Computed effects of mutations in a minibinder against a RecO N-terminal domain-containing protein

The target is the DNA replication/recombination mediator RecO N-terminal domain-containing protein from the Parcubacteria group.

Target sequence: MSYHIYTTKGIVLSERPVREADRIYNILTRDFGLVRATALGTRKGTSKLRGHIEPFSLSYISLVRGKEHWRATSAEYIRNIPAHPSVVRPLALIEKLIQGEVSHPELFDAIEKYLESDEITLVSRILFHLGYLKEEDLNLGKKALIQAINDGLQQSHLT

Starting binder sequence: MDMDEFILLALILFGDRGLSKEERKEEMRKQAKSLGMPLSDEDIDEYDKAFEEKLEEEKRRFGNQ

Modelled complex:
């Protein structure tokens, strides 16, 4: 039986309790895309997770591949991400636009780089790395950029 | 695009501009045209109600900006 631990940067988007003692996290990871990961015993004093996972945090997360879900085994905190609408809305947009566990390392790196930027700048970088915008669109003024965003999103829904 | 995606995009693009209710609805009509979404006036009213509810939820969750 193969038992491999994968370590990746991850942004924890949400959490919810599962069963009596556990939590499940939605994590945007650099190397594995959008994953669901369980952490055993985190609602009790005897957690099997080494370290701590908080929503809207950036961490190095160690994962073991499970049958239906990943299992989080450790987390090394890097920094908090501001829990402000200007960050939360762009991250929620990613959850709606990304499908499955396909890796987008350049998207992840852009999110990390632009976390403290204004909301439209962050969103434009996300949409560029997802293929909805061209590189030249990133230098447009705000009004033209919004039009380019709409055009790119319209084309994807029509094809 | 479904209503939840539309509302999220609308919040991103013009949610913080301090628009009146009628200005906000007009922006939504323009947005729907740009996205190729055939929204009726009744649809826009429904979408604006959901937009307001989401803004109020954000205020409760994250406080005033």
């Amino acid at each position: 039986m193969s038992y491999h631990i994968y370590t990746t940067k991850g942004i924890v988007l949400s959490e919810r309790p599962v069963r009596e003692a556990d939590r499940i996290y939605n994590i945007l990871t650099r190397d594995f895309g959008l994953v669901r990961a369980t952490a055993l015993g985190t609602r009790k004093g005897t957690s099997k997770l080494r370290g701590h996972i908080e929503p809207f945090s950036l961490s190095y997360i160690s994962l073991v591949r499970g049958k239906e879900h990943w299992r989080a085994t450790s987390a090394e905190y890097i920094r908090n991400i501001p829990a402000h609408p200007s960050v939360v809305r762009p991250l929620a947009l990613i959850e709606k636009l990304i499908q499955g566990e396909v890796s987008h390392p350049e998207l992840f790196d852009a999110i990390e780089k632009y976390l403290e930027s204004d909301e439209i700048t962050l969103v434009s970088r996300i949409l560029f790395h997802l293929g909805y915008l061209k590189e030249e669109d990133l230098n447009l003024g705000k009004k033209a950029l919004i039009q380019a965003i709409n055009d790119g999103l319209q084309q994807s829904h029509l094809t | 695009m479904d209503m939840d995606e539309f509302i999220l995009l609308a919040l991103i693009l013009f949610g913080d501009r301090g628009l009146s209710k009628e200005e906000r609805k007009e922006e939504m009509r323009k947005q729907a045209k740009s996205l190729g979404m055939p929204l009726s006036d009744e649809d826009i009213d429904e979408y604006d109600k959901a937009f307001e509810e989401k803004l109020e939820e954000e205020k409760r969750r994250f406080g005033n900006q």

Every structure and effect reported here is computational: a structure prediction model's own score for the interface, rather than a laboratory assay, decided how each mutation was labelled.

1. The first trial introduced Asp16Asn into the starting design, which served as the first baseline. Asp16 of the binder lies in the loop after the first helix. There it formed a salt bridge with the target's Arg89, although it also sat near the target's Glu119, a residue of like charge. The mutation is predicted to be harmful, and the baseline was kept. In the model, Asn16 hydrogen-bonded to both Arg89 and Glu119. The likely reason is the loss of negative charge opposite Arg89, since a neutral amide cannot replace a salt bridge in full.

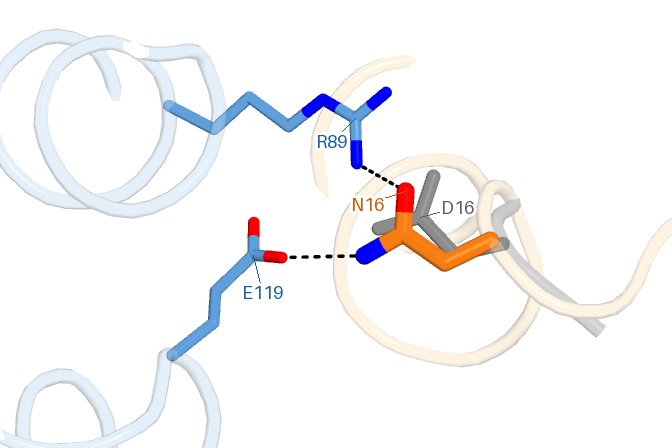
Asp16Asn, with the old binder side chain in gray, the new one in orange, and the target's Arg89 and Glu119 in blue. These views use one predicted model apiece and draw its polar contacts as dashes; a bond that most other predictions lack is treated as absent in the text.

2. Asp16Phe was tried at the same binder position, where the aspartate paired with the target's Arg89 and lay close to its Glu119. The predicted effect is strongly negative, so the baseline did not change. The model gave no reliable placement for this variant, and its new contacts cannot be read. Phenylalanine is large, nonpolar and uncharged, so it probably could not satisfy a site lined by two charged target residues.

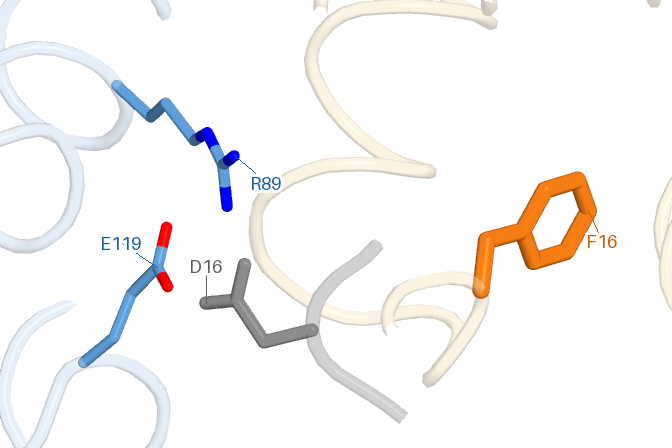
Asp16Phe, with the variant laid onto the earlier design's pose, beside the target's Arg89 and Glu119.

3. In the third trial the mutation was Gly36Thr. Gly36 of the binder is in the loop just after the second helix and made only marginal contact with the target's Gln154. Threonine here is predicted to bind worse, and the baseline stayed in place. The new residue's contact with Gln154 was equally slight, so the contacts do not explain the result. One possibility is that the loop relied on the small size and flexibility of glycine.

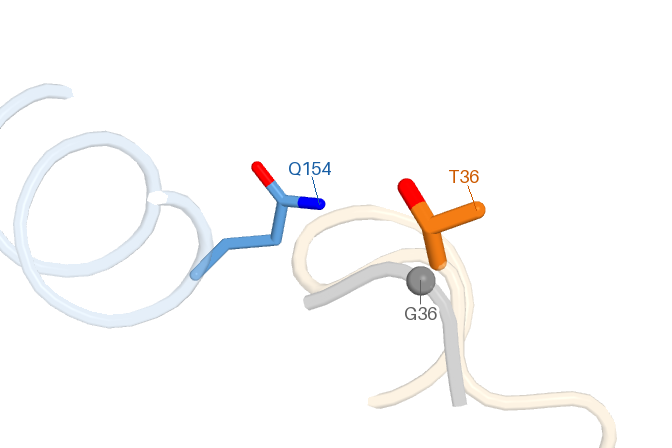
Gly36Thr, with the target's Gln154.

4. Leu13Ala shortened a side chain in the binder's first helix. Leu13 had rested against the target's Ile146, a nonpolar residue in a helix. The mutation is predicted to bind better, and the design carrying it became the new baseline. Ala13 still touched Ile146. Elsewhere, the binder's Asp4 gained a salt bridge with the target's Lys96, and its Ser34 gained a hydrogen bond to the target's Gln147. The smaller side chain may have let the binder settle into a position that favored these polar contacts, though that link is an inference.

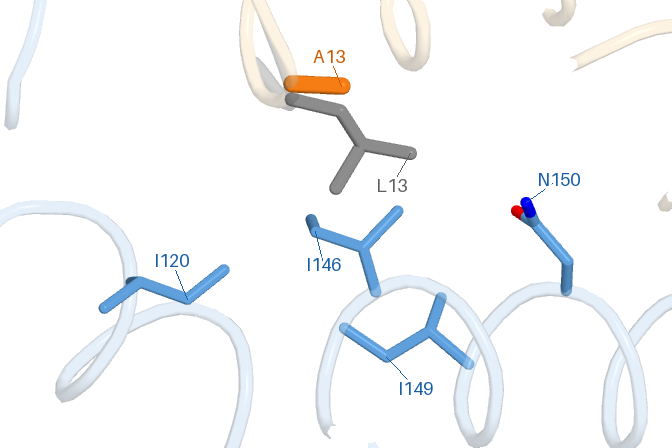
Leu13Ala, with the target's Ile120, Ile146, Ile149 and Asn150.

5. Leu8Phe was then made on the new baseline. Leu8, in the binder's first helix, lay against the target's Arg89, Ala92 and Leu93. This mutation is expected to reduce affinity greatly, and it was not carried forward. No dependable pose was obtained, which leaves the contacts of Phe8 unknown. Both residues are nonpolar, so lost greasiness is an unlikely cause; the larger aromatic ring may simply have been too big for the space that leucine filled.

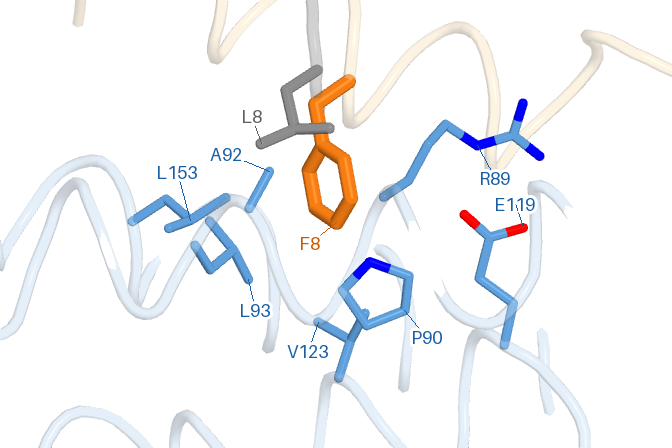
Leu8Phe, with the target's Arg89, Pro90, Ala92, Leu93, Glu119, Val123 and Leu153.

6. The next mutation, Ile12Tyr, was also in the first helix. Ile12 of the binder touched the target's Arg89, Glu119 and Val123. Tyrosine at this position is predicted to diminish binding severely, and the baseline was retained. The binder took up a different pose, in which Tyr12 kept those three neighbors and added Ile149 and Leu153. It also hydrogen-bonded to Glu119, while its backbone did so to Asn150. More contacts at one residue therefore did not mean a better interface. The bulkier side chain probably could not be housed in the original arrangement.

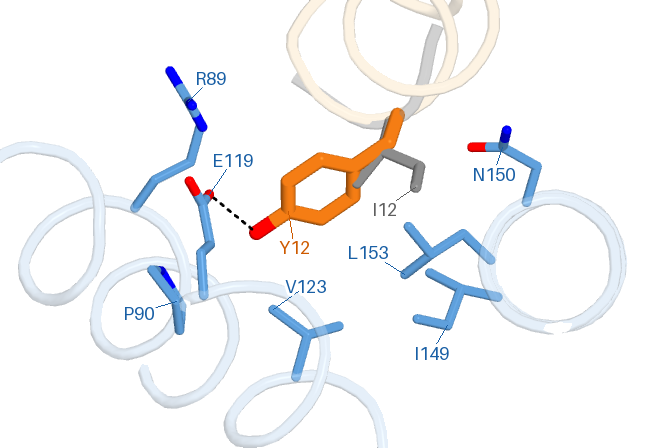
Ile12Tyr, with the old binder laid onto the new pose, and the target's Arg89, Pro90, Glu119, Val123, Ile149, Asn150 and Leu153.

7. Gly36Tyr returned to the loop after the binder's second helix, where glycine had only a faint contact with the target's Gln154. The predicted effect is strongly negative, and the baseline remained as it was. The model could not place the variant with confidence, so nothing can be said about what Tyr36 touched. As with threonine at this position, a likely factor is the replacement of a residue that has no side chain, here by a very large one.

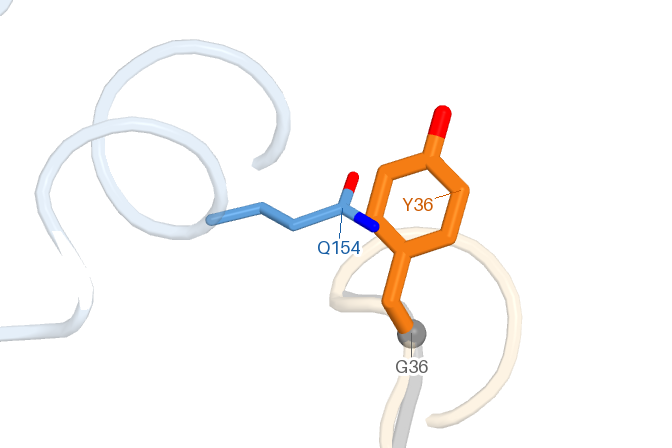
Gly36Tyr, with the variant laid onto the earlier design's pose, near the target's Gln154.

8. Glu58Ser altered the binder's third helix. Glu58 contacted the target's Pro85 and formed a salt bridge with its Arg89, the same arginine that Asp16 engaged. The mutation is predicted to be very harmful, and the baseline kept its glutamate. The variant had no trustworthy pose. Serine is short and uncharged, so it cannot form a salt bridge with Arg89, and this loss is the most probable reason.

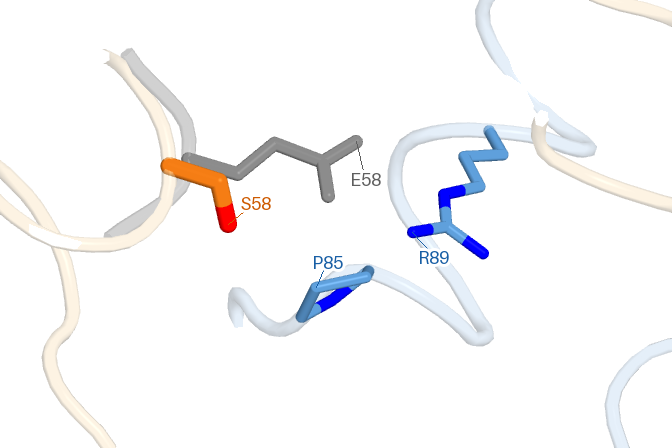
Glu58Ser, with the variant laid onto the earlier design's pose, beside the target's Pro85 and Arg89.

9. Leu11Gln placed a polar side chain in the binder's first helix. Leu11 had touched the target's Arg89, and its backbone had hydrogen-bonded to the same residue. Glutamine is predicted to bind much worse, and the baseline was unaltered. Its contacts are unknown, because the predicted pose was not reliable. The two side chains are fairly similar in length, so the change from nonpolar to polar may have mattered here.

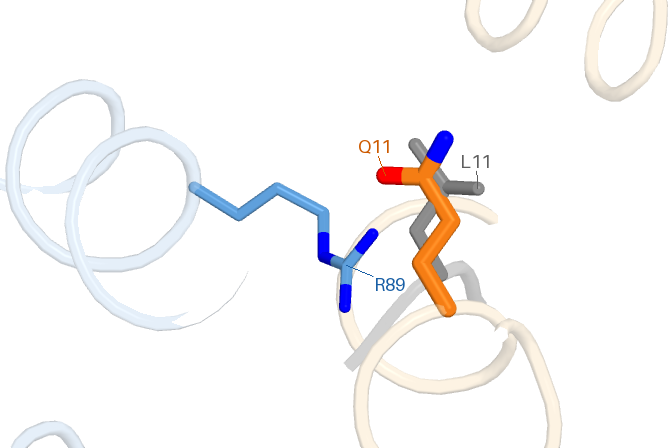
Leu11Gln, with the target's Arg89.

10. With Leu11Lys, the same binder position received a positive charge in place of the leucine that met the target's Arg89 through both side chain and backbone. Affinity is expected to fall sharply, and the mutation was dropped. The binder shifted to another pose, where Lys11 hydrogen-bonded to the target's Asn150 and touched Leu153 and Thr159 instead of Arg89. Lysine and arginine carry like charges, so repulsion may have helped to push the residue away.

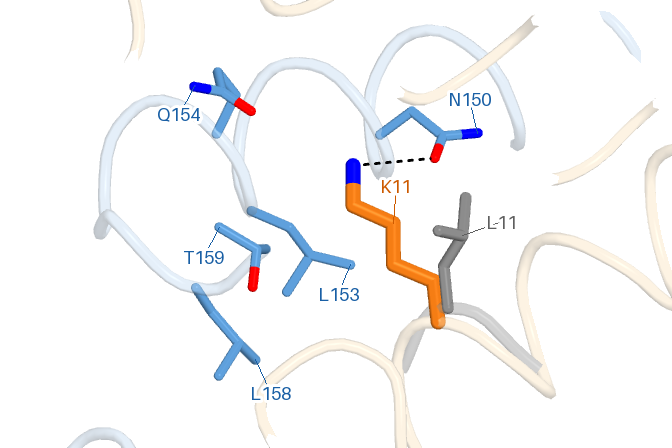
Leu11Lys, with the old binder laid onto the new pose, and the target's Asn150, Leu153, Gln154, Leu158 and Thr159.

11. Met1Trp enlarged the first residue of the binder, which lies in a loop and had only a light contact with the target's Leu153. Tryptophan is predicted to diminish binding greatly, and methionine stayed in the baseline. Trp1 made fuller contact, meeting both Leu153 and His157 of the target. At the same time, the nearby salt bridge between the binder's Asp4 and the target's Lys96 disappeared. The bulky ring system may have gained its own contacts at the cost of that charge pair.

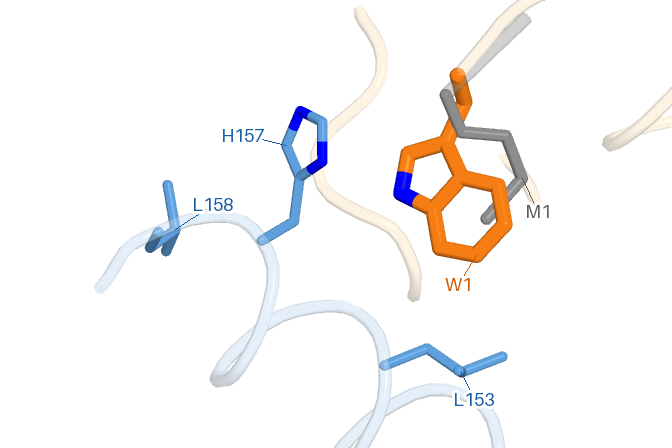
Met1Trp, with the target's Leu153, His157 and Leu158.

12. Leu35Ile exchanged two nonpolar residues of equal size near the end of the binder's second helix, where Leu35 lay against the target's Asn150. The mutation is predicted to be highly harmful, and the baseline was not updated. Ile35 touched Asn150 and also Gln154. The binder's Met1 gained contacts with Asn150 and Leu153 and a backbone hydrogen bond to Gln154, while Ser34 lost its contact with Asn150. These changes do not account for so large a drop. The different branching of isoleucine may matter, but that is uncertain.

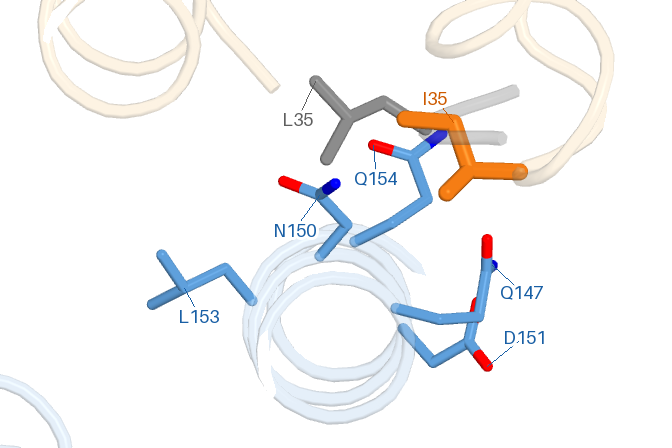
Leu35Ile, with the target's Gln147, Asn150, Asp151, Leu153 and Gln154.

13. Leu11Phe kept position 11 of the binder nonpolar but made it larger and aromatic. The leucine it replaced touched the target's Arg89 and hydrogen-bonded to it through its backbone. The predicted effect is strongly negative, and the baseline was left alone. The model found no convincing pose, so the contacts of Phe11 remain unknown. Since phenylalanine is nonpolar, polarity cannot be the whole explanation at this position; the extra bulk is a plausible cause here.

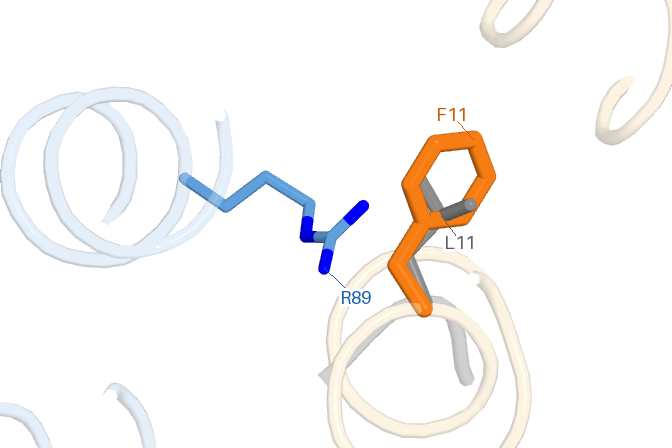
Leu11Phe, with the target's Arg89.

14. Leu11Tyr combined an aromatic ring with a polar hydroxyl group at the same site, again in place of the leucine that contacted the target's Arg89 by side chain and backbone. It is predicted to be far more harmful than helpful, and the baseline carried on with Leu11. Here too the placement was too uncertain for contacts to be read. Size is again the likely obstacle, with the added polarity offering no evident remedy.

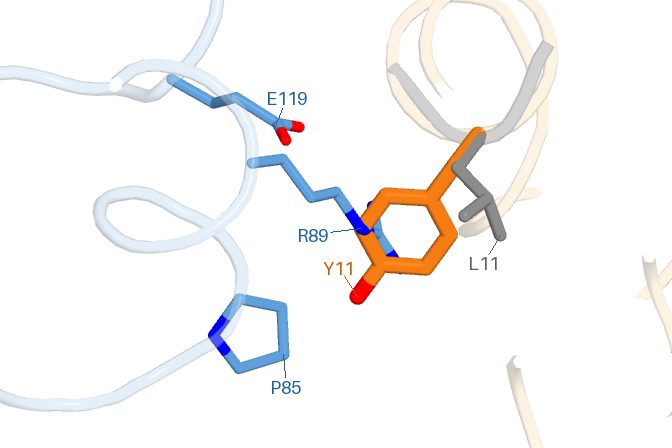
Leu11Tyr, with the variant laid onto the earlier design's pose, beside the target's Pro85, Arg89 and Glu119.

15. Leu35Met put a longer, unbranched nonpolar side chain on the binder's second helix, where Leu35 contacted the target's Asn150. The mutation is predicted to bind worse, though less markedly so than isoleucine at this position, and it was not adopted. Met35 still touched Asn150. However, the neighboring Ser34 lost both its hydrogen bond to the target's Gln147 and its contact with Asn150. The change in side-chain shape may have disturbed that neighbor.

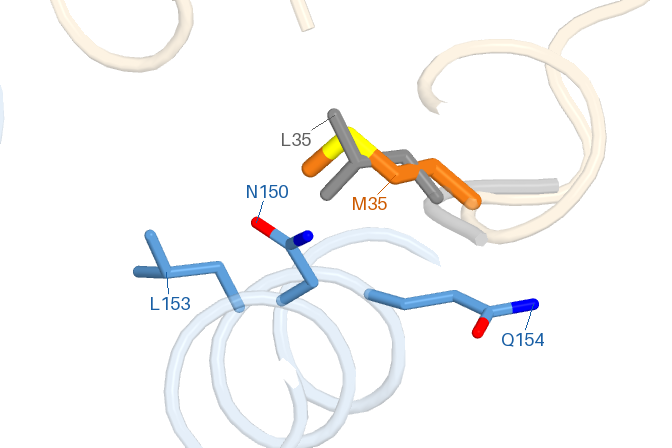
Leu35Met, with the target's Asn150, Leu153 and Gln154.

16. Glu5Leu replaced a charged residue in the binder's first helix with a nonpolar one. In the baseline, Glu5 had only a slight contact with the target's Leu97. The mutation is expected to enhance affinity, and the design with both Leu13Ala and Glu5Leu became the baseline. Leu5 lay against the target's Lys96. Met1 gained a backbone-to-backbone hydrogen bond with the target's Leu158 and a contact with Thr159, and the backbone of Ile12 hydrogen-bonded to Lys142, although Ile12 lost its contact with Glu119. Leucine probably suits this spot because it can lie along the nonpolar part of the lysine side chain.

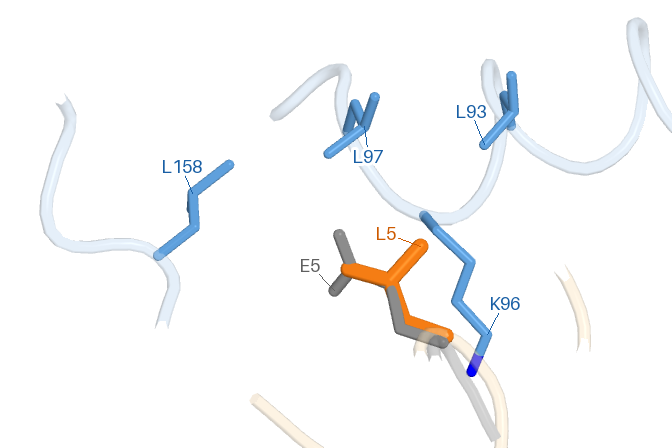
Glu5Leu, with the target's Leu93, Lys96, Leu97 and Leu158.

17. Asp16Asn was repeated on the updated baseline, in which the binder's Asp16 still paired with the target's Arg89 and still sat close to Glu119. The mutation is predicted to diminish binding strongly, and the baseline held. This time no sound pose emerged, so the hydrogen bonds seen in trial 1 could not be confirmed. The loss of the charge facing Arg89 remains the simplest explanation for both trials.

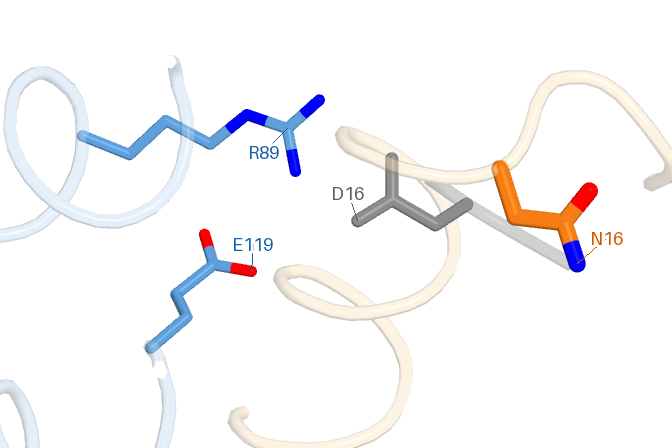
Asp16Asn, with the variant laid onto the earlier design's pose, beside the target's Arg89 and Glu119.

18. Phe62Leu reduced an aromatic residue in the binder's third helix. Phe62 had touched the target's Ala83, Pro85 and Val88. The mutation is predicted to be harmless, with no clear gain or loss, and the baseline kept phenylalanine. Leu62 contacted His84 and Pro85, and the binder's Met1 gained a contact with the target's Leu158. Both side chains are nonpolar, which probably explains why one could stand in for the other.

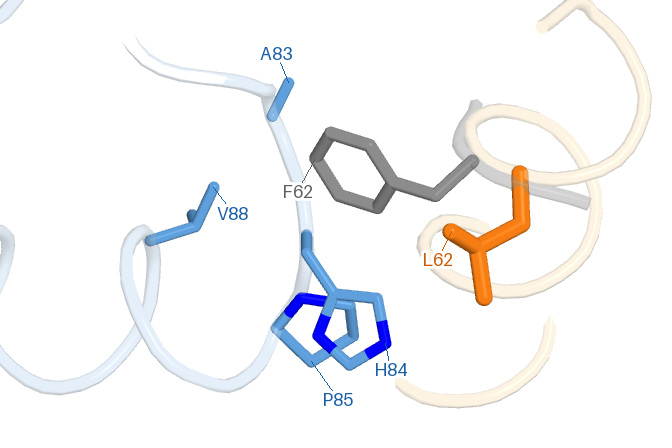
Phe62Leu, with the target's Ala83, His84, Pro85 and Val88.

The best design overall was the baseline set in trial 16, which differs from the start by Leu13Ala/Glu5Leu. It is predicted to bind far better than the starting design, and the model is confident in its interface.

Final binder sequence: MDMDLFILLALIAFGDRGLSKEERKEEMRKQAKSLGMPLSDEDIDEYDKAFEEKLEEEKRRFGNQ

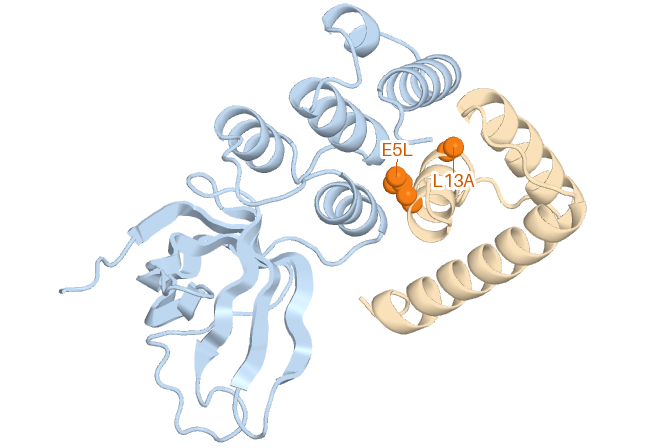
The whole final complex, with the target in pale blue, the binder in pale orange, and the side chains that differ from the start as orange spheres.

What this target wants from a binder, according to the predictions, is a nonpolar first helix flanked by well-placed acids. On that helix, the predictions favor leucine at positions 5, 8 and 11, isoleucine at 12 and alanine at 13. Leu5 serves the target's Lys96, and Ala13 fits against Ile146. Larger aromatic residues at 8, 11 and 12 were all predicted to be very harmful, as were glutamine and lysine at 11.

The target's Arg89 calls for negative charge. The predictions favor keeping Asp16 and Glu58, since every uncharged replacement tried there was expected to weaken binding. Lys96 is met by Asp2 and Asp4 in the final model, but neither was mutated, so their importance is inferred from contacts alone.

On the second helix, leucine was preferred at 35 over both isoleucine and methionine, for reasons the contacts leave partly open. Gly36 is best left without a side chain. At position 62, a nonpolar residue appears to be enough, as phenylalanine and leucine were predicted to perform about equally. At position 1, tryptophan is best avoided.

The predictions also warn against judging a mutation by its own contacts. Trp1, Ile35 and Tyr12 each touched more of the target than the residue they replaced, yet all three were predicted to bind far worse.